# Varying a helical minibinder against a Nudix hydrolase domain

The target was a Nudix hydrolase domain-containing protein from Bradyrhizobium: MGKKQFAALPFRLDKSELRVMLITTRRKRRWSVPKGSPMRNREPHLTAALEAYEEAGLVGVVATRALGSFKHGKRKGDRKRTMNVAVFPMKVHGRERWWPEKGEREAIWVSPKTAARLVHKAQLRRLIARFAAQAVRDASSPLGR

The starting design was a 64-residue minibinder: MSKILERIIADLKVLSEEYPQIKKSVEAIAAKFEEYKASGGDLGIYKDLIVLSHTTYIKIEEAQ

A model of the two together, with the target as the first chain:
Amino acid sequence: MGKKQFAALPFRLDKSELRVMLITTRRKRRWSVPKGSPMRNREPHLTAALEAYEEAGLVGVVATRALGSFKHGKRKGDRKRTMNVAVFPMKVHGRERWWPEKGEREAIWVSPKTAARLVHKAQLRRLIARFAAQAVRDASSPLGR
Amino acid sequence: MSKILERIIADLKVLSEEYPQIKKSVEAIAAKFEEYKASGGDLGIYKDLIVLSHTTYIKIEEAQ
């Protein structure tokens, strides 16, 4: 059983155009999504929402069901572990002016097509494409209706 | 302070008129937000507010 992480795929609609936010990873500065390890006594989707705030300053409503997952390698001491990262779409209501990791990561709002080209992981590219296809049908979901 | 949380709380107050089952949750969120303000913006309290607002929205979704 691999270790788990939970990520938010932050999105908004700009004049009916879907945008997603990407952030850079701290060390390698690769384009990715806010993610983190499980938090004690917190549901996976809530962990994703908190990581979106801590890493990107985002506040919104995260879906309770994952869109899917991608695998990511992470070193812990002498060991390399495969992390399974479940991705939860998050409808963004806004961005705070201060958050814990402000200034530590770049952030951009881009089209899903551009986001898919920028991210490093092929599995994450496929999840972004899947999300965009679903979002065309579900523009007013998961919450906020 | 957080203008975004203020808007979310105001929205939830309006929604609680339509969905009475969330009234206690909205009252708890409002009280927690007063604690947050009194603390000078404590990060732990802020995170609790994020969680409470999400679970409250889920109650609305379940009612539909």

The site combined a helical surface of the target, including Leu46, Leu50, Tyr53 and Glu54, with strand residues Val59 to Val62 and His93 to Arg95, and Glu96 in a loop. The binder met it mainly with helix 3, assisted by the beginning of helix 1.

All structures were computed, and each mutation's effect was inferred from those predictions rather than measured. Every step was built on and compared with the current lead, the best design up to that point.

## Step 1: isoleucine 4 to valine

In helix 1, binder Ile4 lay against target Val59, Gly94, Arg95 and Glu96. When it was shortened to valine, predicted binding moved in neither direction, and the starting design remained the lead.

Val4 reached the same residues, so the extra carbon appeared dispensable. Elsewhere, binder Ile8 met target His93, while binder Leu43 left target Pro100.

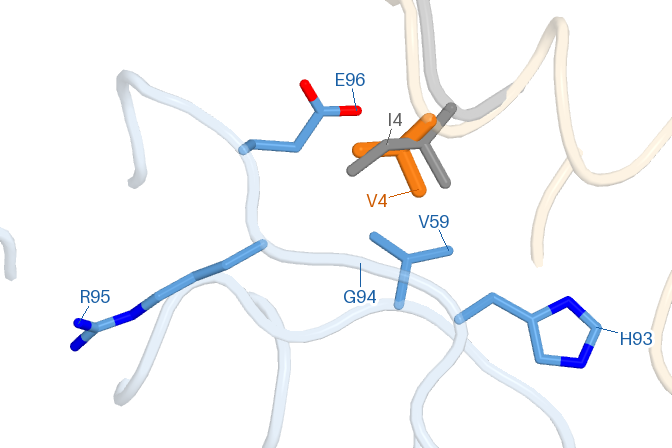
Isoleucine 4 to valine beside target Val59, Gly94 and Glu96, with the old side chain gray, the new one orange and target residues blue. Dashes in these pictures mark polar contacts in a single prediction; the discussion ignores those that don't recur across predictions.

## Step 2: lysine 47 to leucine

Binder Lys47, in helix 3, rested on target Leu50 and formed a salt bridge with target Glu54. The leucine variant showed a loss of predicted affinity and was dropped.

It could not be placed reliably on the target. Lysine offers both a hydrocarbon stem and a charged tip, and leucine probably could replace only the stem.

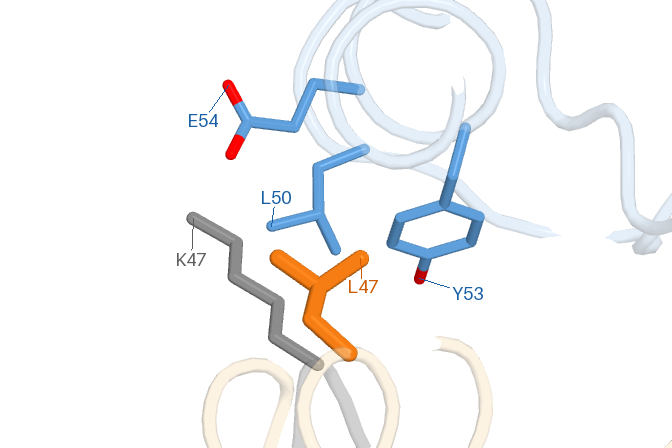
Lysine 47 to leucine, laid onto the earlier pose, with target Leu50, Tyr53 and Glu54.

## Step 3: isoleucine 4 to valine and histidine 54 to serine

Valine again replaced binder Ile4 beside target Val59, now together with serine at position 54 in helix 3. Binder His54 had touched target Leu46, Ala49 and Gly60 to Val62, hydrogen bonding to the backbone of Gly60 and Val62. With these mutations, predicted affinity rose, and both entered the current lead.

Val4 lost touch with target Arg95, and Ser54 only grazed target Leu46 and Gly60. Since valine alone had been neutral, serine was the likelier cause. Its sparser contacts did not explain the gain, though histidine may have been too bulky here.

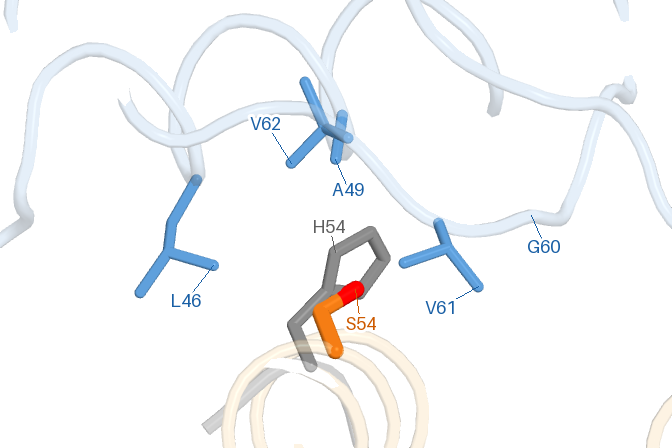
Histidine 54 to serine, with target Leu46, Ala49, Gly60 and Val62.

## Step 4: valine 4 to aspartate and valine 51 to leucine

Binder Val4 touched target Val59, Gly94 and Glu96, while binder Val51, in helix 3, sat against target Leu46 and Leu50. After both replacements, predicted binding turned sharply downward, and the valines stayed.

No dependable pose emerged. Aspartate may have been repelled by target Glu96, or leucine may have crowded the target helix, but the effects could not be separated.

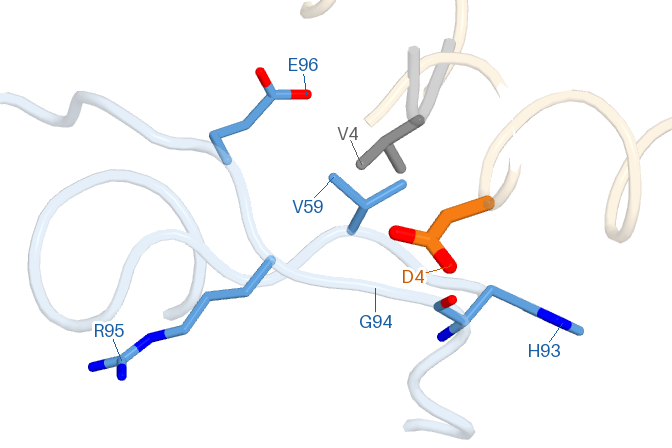
Valine 4 to aspartate, with target Val59, Gly94 and Glu96.

## Step 5: leucine 43 to phenylalanine

Binder Leu43, in helix 3, leaned on target Tyr53. The phenylalanine variant suffered a large loss of predicted affinity and was discarded.

Its position on the target was uncertain. Aromatic rings can stack favorably, but this spot may have lacked room for a larger, more rigid side chain.

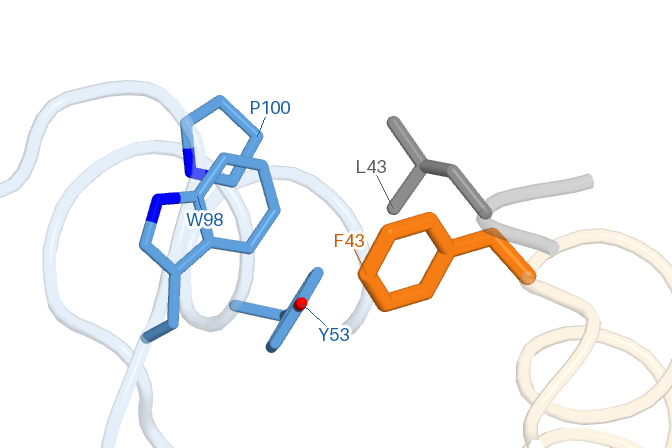
Leucine 43 to phenylalanine, with target Tyr53, Trp98 and Pro100.

## Step 6: valine 4 to tyrosine and isoleucine 8 to serine

Both helix 1 residues touched target Val59, with binder Val4 also reaching target Gly94 and Glu96, and binder Ile8 reaching target His93. Once they were mutated, modelled affinity fell steeply, and the current lead was retained.

The complex had no trustworthy arrangement. Tyrosine might have overfilled its space, and serine might have removed useful nonpolar surface; either could have been responsible.

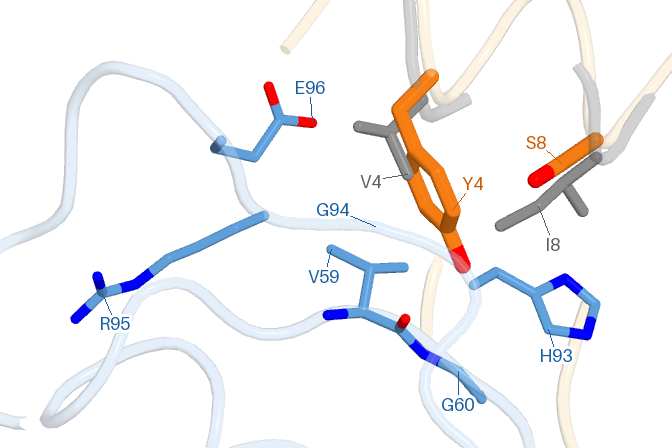
Valine 4 to tyrosine and isoleucine 8 to serine, laid onto the earlier pose, with target Val59, His93 and Glu96.

## Step 7: isoleucine 50 to lysine and tyrosine 57 to isoleucine

Along helix 3, binder Ile50 contacted target Leu50 and Tyr53, and binder Tyr57 covered target Val61 and His93. The two mutations sent predicted binding downward, so neither was kept.

The binder took a different pose, in which Lys50 had no consistent partner and Ile57 met target Trp31 and Glu106. Placing a charge on a nonpolar patch or removing the broad ring could have unsettled the original arrangement.

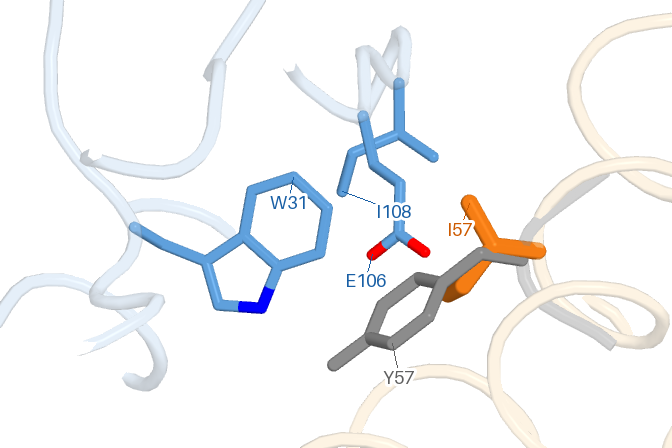
Tyrosine 57 to isoleucine, with the old binder laid onto the new pose, near target Trp31, Glu106 and Ile108.

## Step 8: serine 54 to asparagine

Binder Ser54 made only glancing contact with target Leu46 and Gly60. The asparagine variant brought a large gain in predicted affinity and became the current lead.

Asn54 settled against target Leu46 and hydrogen bonded to the backbone of target Gly60 and Val62. An amide can both donate and accept hydrogen bonds, which suits an exposed strand edge. It probably recovered the bonds histidine had made, with less bulk.

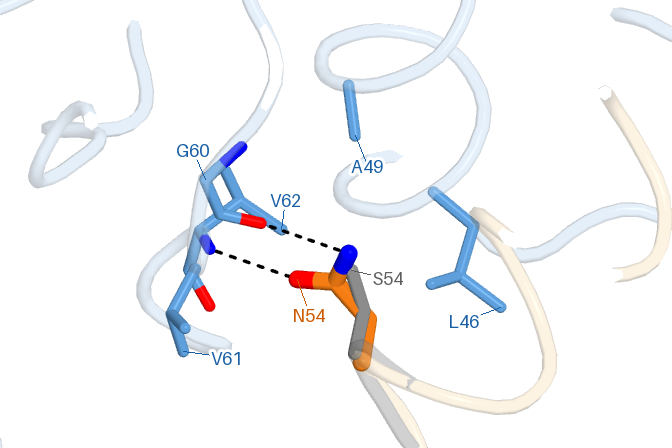
Serine 54 to asparagine, with target Leu46, Gly60 and Val62.

## Step 9: tyrosine 46 to asparagine

Binder Tyr46, in helix 3, lay against target Tyr53 and Glu96 and hydrogen bonded to the latter. With asparagine there, computed affinity fell a long way, and tyrosine was kept.

The pose changed, leaving Asn46 without a lasting target contact. The short amide presumably could supply neither the ring's surface nor the hydroxyl's reach.

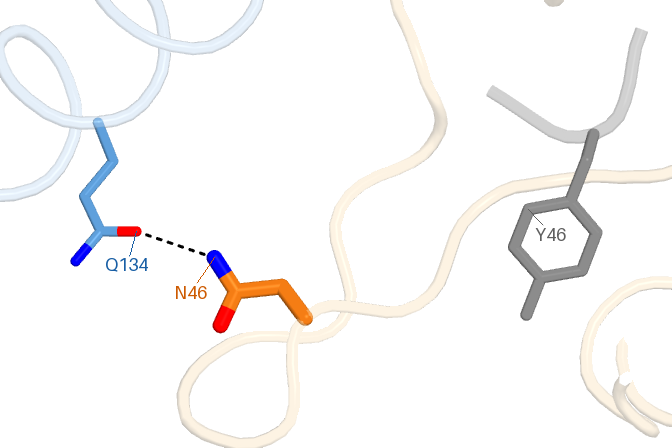
Tyrosine 46 to asparagine, with the old binder laid onto the new pose, near target Gln134.

## Step 10: leucine 5 to arginine

Binder Leu5, in helix 1, just brushed target Val59 and Glu96. Arginine gave predicted binding no clear push either way and was not adopted.

Arg5 stayed equally peripheral, forming no salt bridge with target Glu96. Other contacts were traded: binder Leu43 gained target Pro100, for example, while binder Val51 lost target Leu50. A nearby opposite charge was apparently not enough.

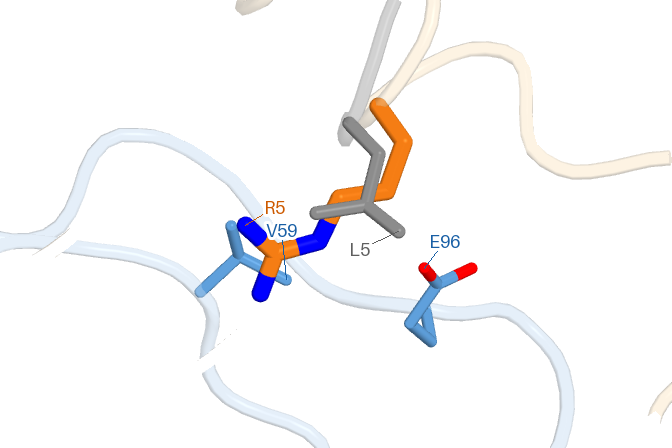
Leucine 5 to arginine, with target Val59 and Glu96.

## Step 11: tyrosine 46 to arginine and asparagine 54 to glutamine

Binder Tyr46 engaged target Tyr53 and Glu96, while binder Asn54 touched target Leu46 and bonded to the target backbone at Gly60 and Val62. The double variant showed a heavy loss of predicted affinity and was set aside.

No reliable binding mode was found. Losing the tyrosine could have sufficed, as step 9 suggested, so the effect of glutamine's extra length remained unknown.

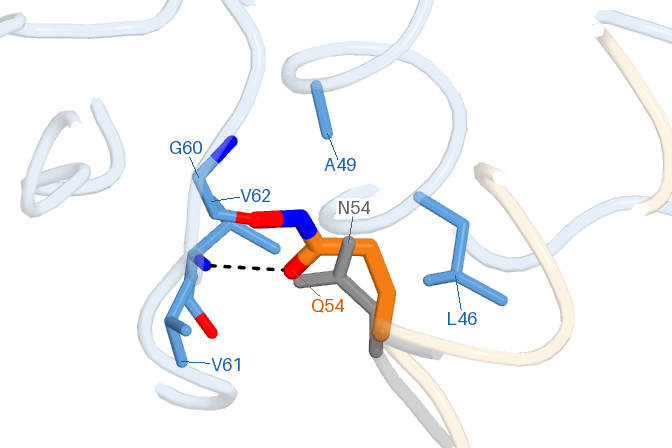
Asparagine 54 to glutamine, with target Leu46, Gly60 and Val62.

## Step 12: valine 4 to isoleucine

In the current lead, binder Val4 touched target Val59, His93, Gly94 and Glu96. With isoleucine restored, expected affinity held steady, and valine stayed.

Ile4 kept those partners and added target Arg95. As in step 1, the two branched, nonpolar side chains seemed interchangeable.

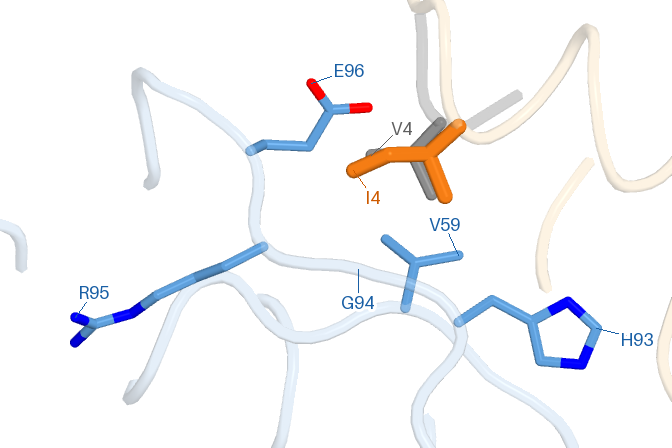
Valine 4 to isoleucine, with target Val59 and His93 to Glu96.

## Step 13: isoleucine 58 to valine

Binder Ile58, late in helix 3, contacted target His45 and Thr64. Trimming it to valine left predicted binding level and the current lead unchanged.

Val58 retained only target Thr64, suggesting that isoleucine's contact with the histidine contributed little.

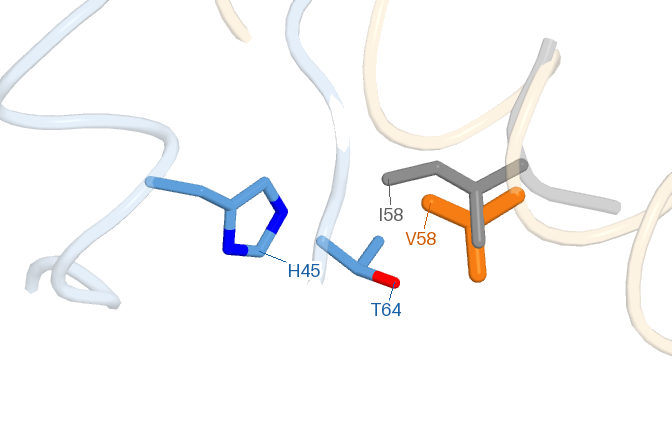
Isoleucine 58 to valine, with target His45 and Thr64.

## Step 14: leucine 5 to methionine

Binder Leu5 sat at the fringe of the site, skimming target Val59 and Glu96. The methionine variant gained predicted affinity and became the current lead.

Met5 touched those residues just as lightly, while binder Leu43 picked up target Pro100. That contact had also appeared with arginine, without benefit, so the contacts left this gain unexplained.

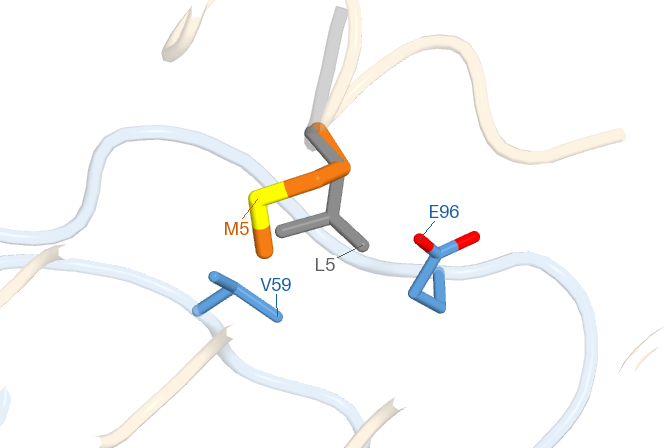
Leucine 5 to methionine, with target Val59 and Glu96.

## Step 15: isoleucine 58 to asparagine

Binder Ile58 now rested on target Thr64 alone. When it was changed to asparagine, modelled affinity rose, and the mutation was carried forward.

Asn58 kept that contact and hydrogen bonded to target His45 and the backbone of target Val62. Binder Ile50 gained target Ala49 and binder Thr55 gained target Leu46, although binder Asp48 lost its salt bridge to target Arg42. The amide probably helped by satisfying polar groups that neither isoleucine nor valine could.

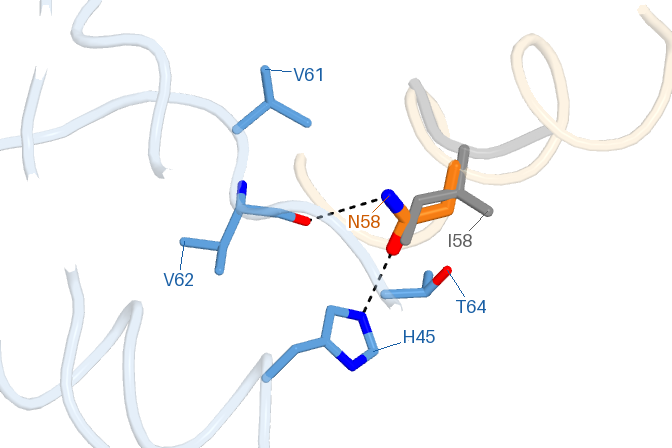
Isoleucine 58 to asparagine, with target His45, Val62 and Thr64.

## Step 16: asparagine 54 to serine

Binder Asn54 still touched target Leu46 and bonded to the backbone of target Gly60 and Val62. Returning to serine produced no clear shift in predicted binding, and the current lead kept asparagine.

Ser54 bonded to the backbone of target Val62. Among other shifts, binder Asp48 regained its salt bridge and binder Asn58 lost its bond to target His45. The contrast with step 8 suggested that Asn54 mattered less once Asn58 also held the strand: a mutation's value can depend on its neighbors.

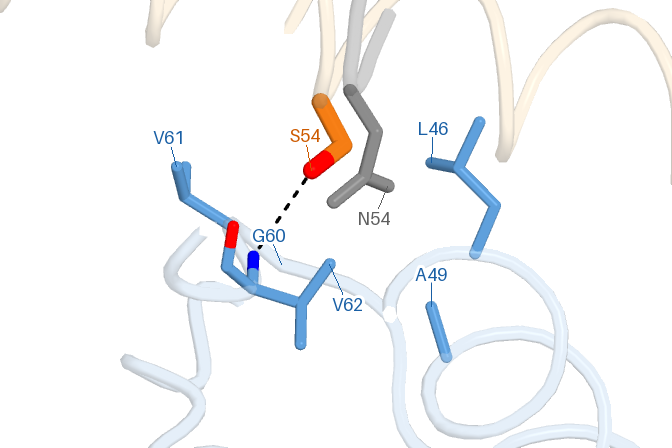
Asparagine 54 to serine, with target Leu46, Gly60 and Val62.

## Step 17: aspartate 11 to glutamate

Binder Asp11, in helix 1, scarcely reached target His93. The glutamate variant was on a par with the current lead in predicted affinity and was not kept.

The longer Glu11 hydrogen bonded to target His93. At the rim, competition from water and the cost of ordering a flexible side chain may have cancelled the benefit.

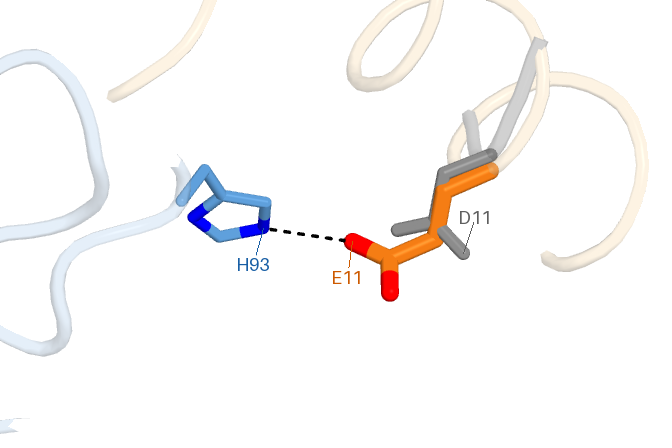
Aspartate 11 to glutamate, with target His93.

## The resulting design

The best design came from step 15: MSKVMERIIADLKVLSEEYPQIKKSVEAIAAKFEEYKASGGDLGIYKDLIVLSNTTYNKIEEAQ

It carried isoleucine 4 to valine, leucine 5 to methionine, histidine 54 to asparagine and isoleucine 58 to asparagine. Its interface was modelled with confidence, and its predicted binding was far better than that of the start.

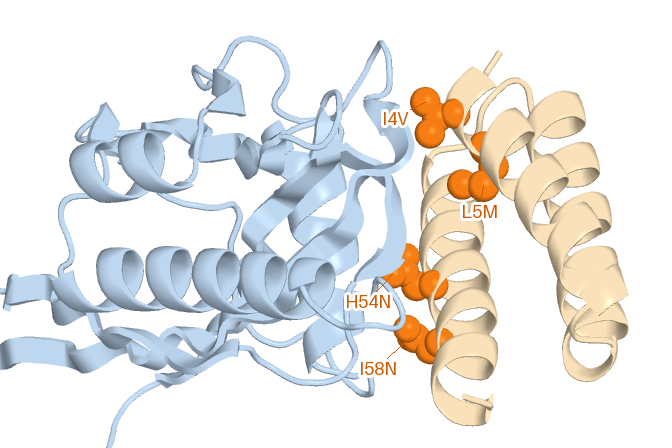
The final complex, with the target pale blue, the binder pale orange and side chains that differ from the start as orange spheres.

## What this target wanted from a binder

The predictions favored a helix 3 that matched two kinds of surface. Against the target helix, it presented nonpolar Leu43, Ile50 and Val51, with binder Tyr46 spanning target Tyr53 and Glu96, and binder Lys47 pairing with target Glu54. Along the target backbone at Gly60 and Val62, compact hydrogen-bonding side chains fared best: asparagine at binder positions 54 and 58, with serine comparable at 54 once Asn58 was present. On helix 1, valine or isoleucine suited position 4, and methionine was preferred at 5 for unclear reasons.

The predictions disfavored phenylalanine at binder position 43, asparagine at 46 and leucine at 47. Aspartate or tyrosine at 4, serine at 8, arginine at 46, lysine at 50, leucine at 51, glutamine at 54 and isoleucine at 57 appeared only in unfavorable pairs, so they warranted caution without individual blame.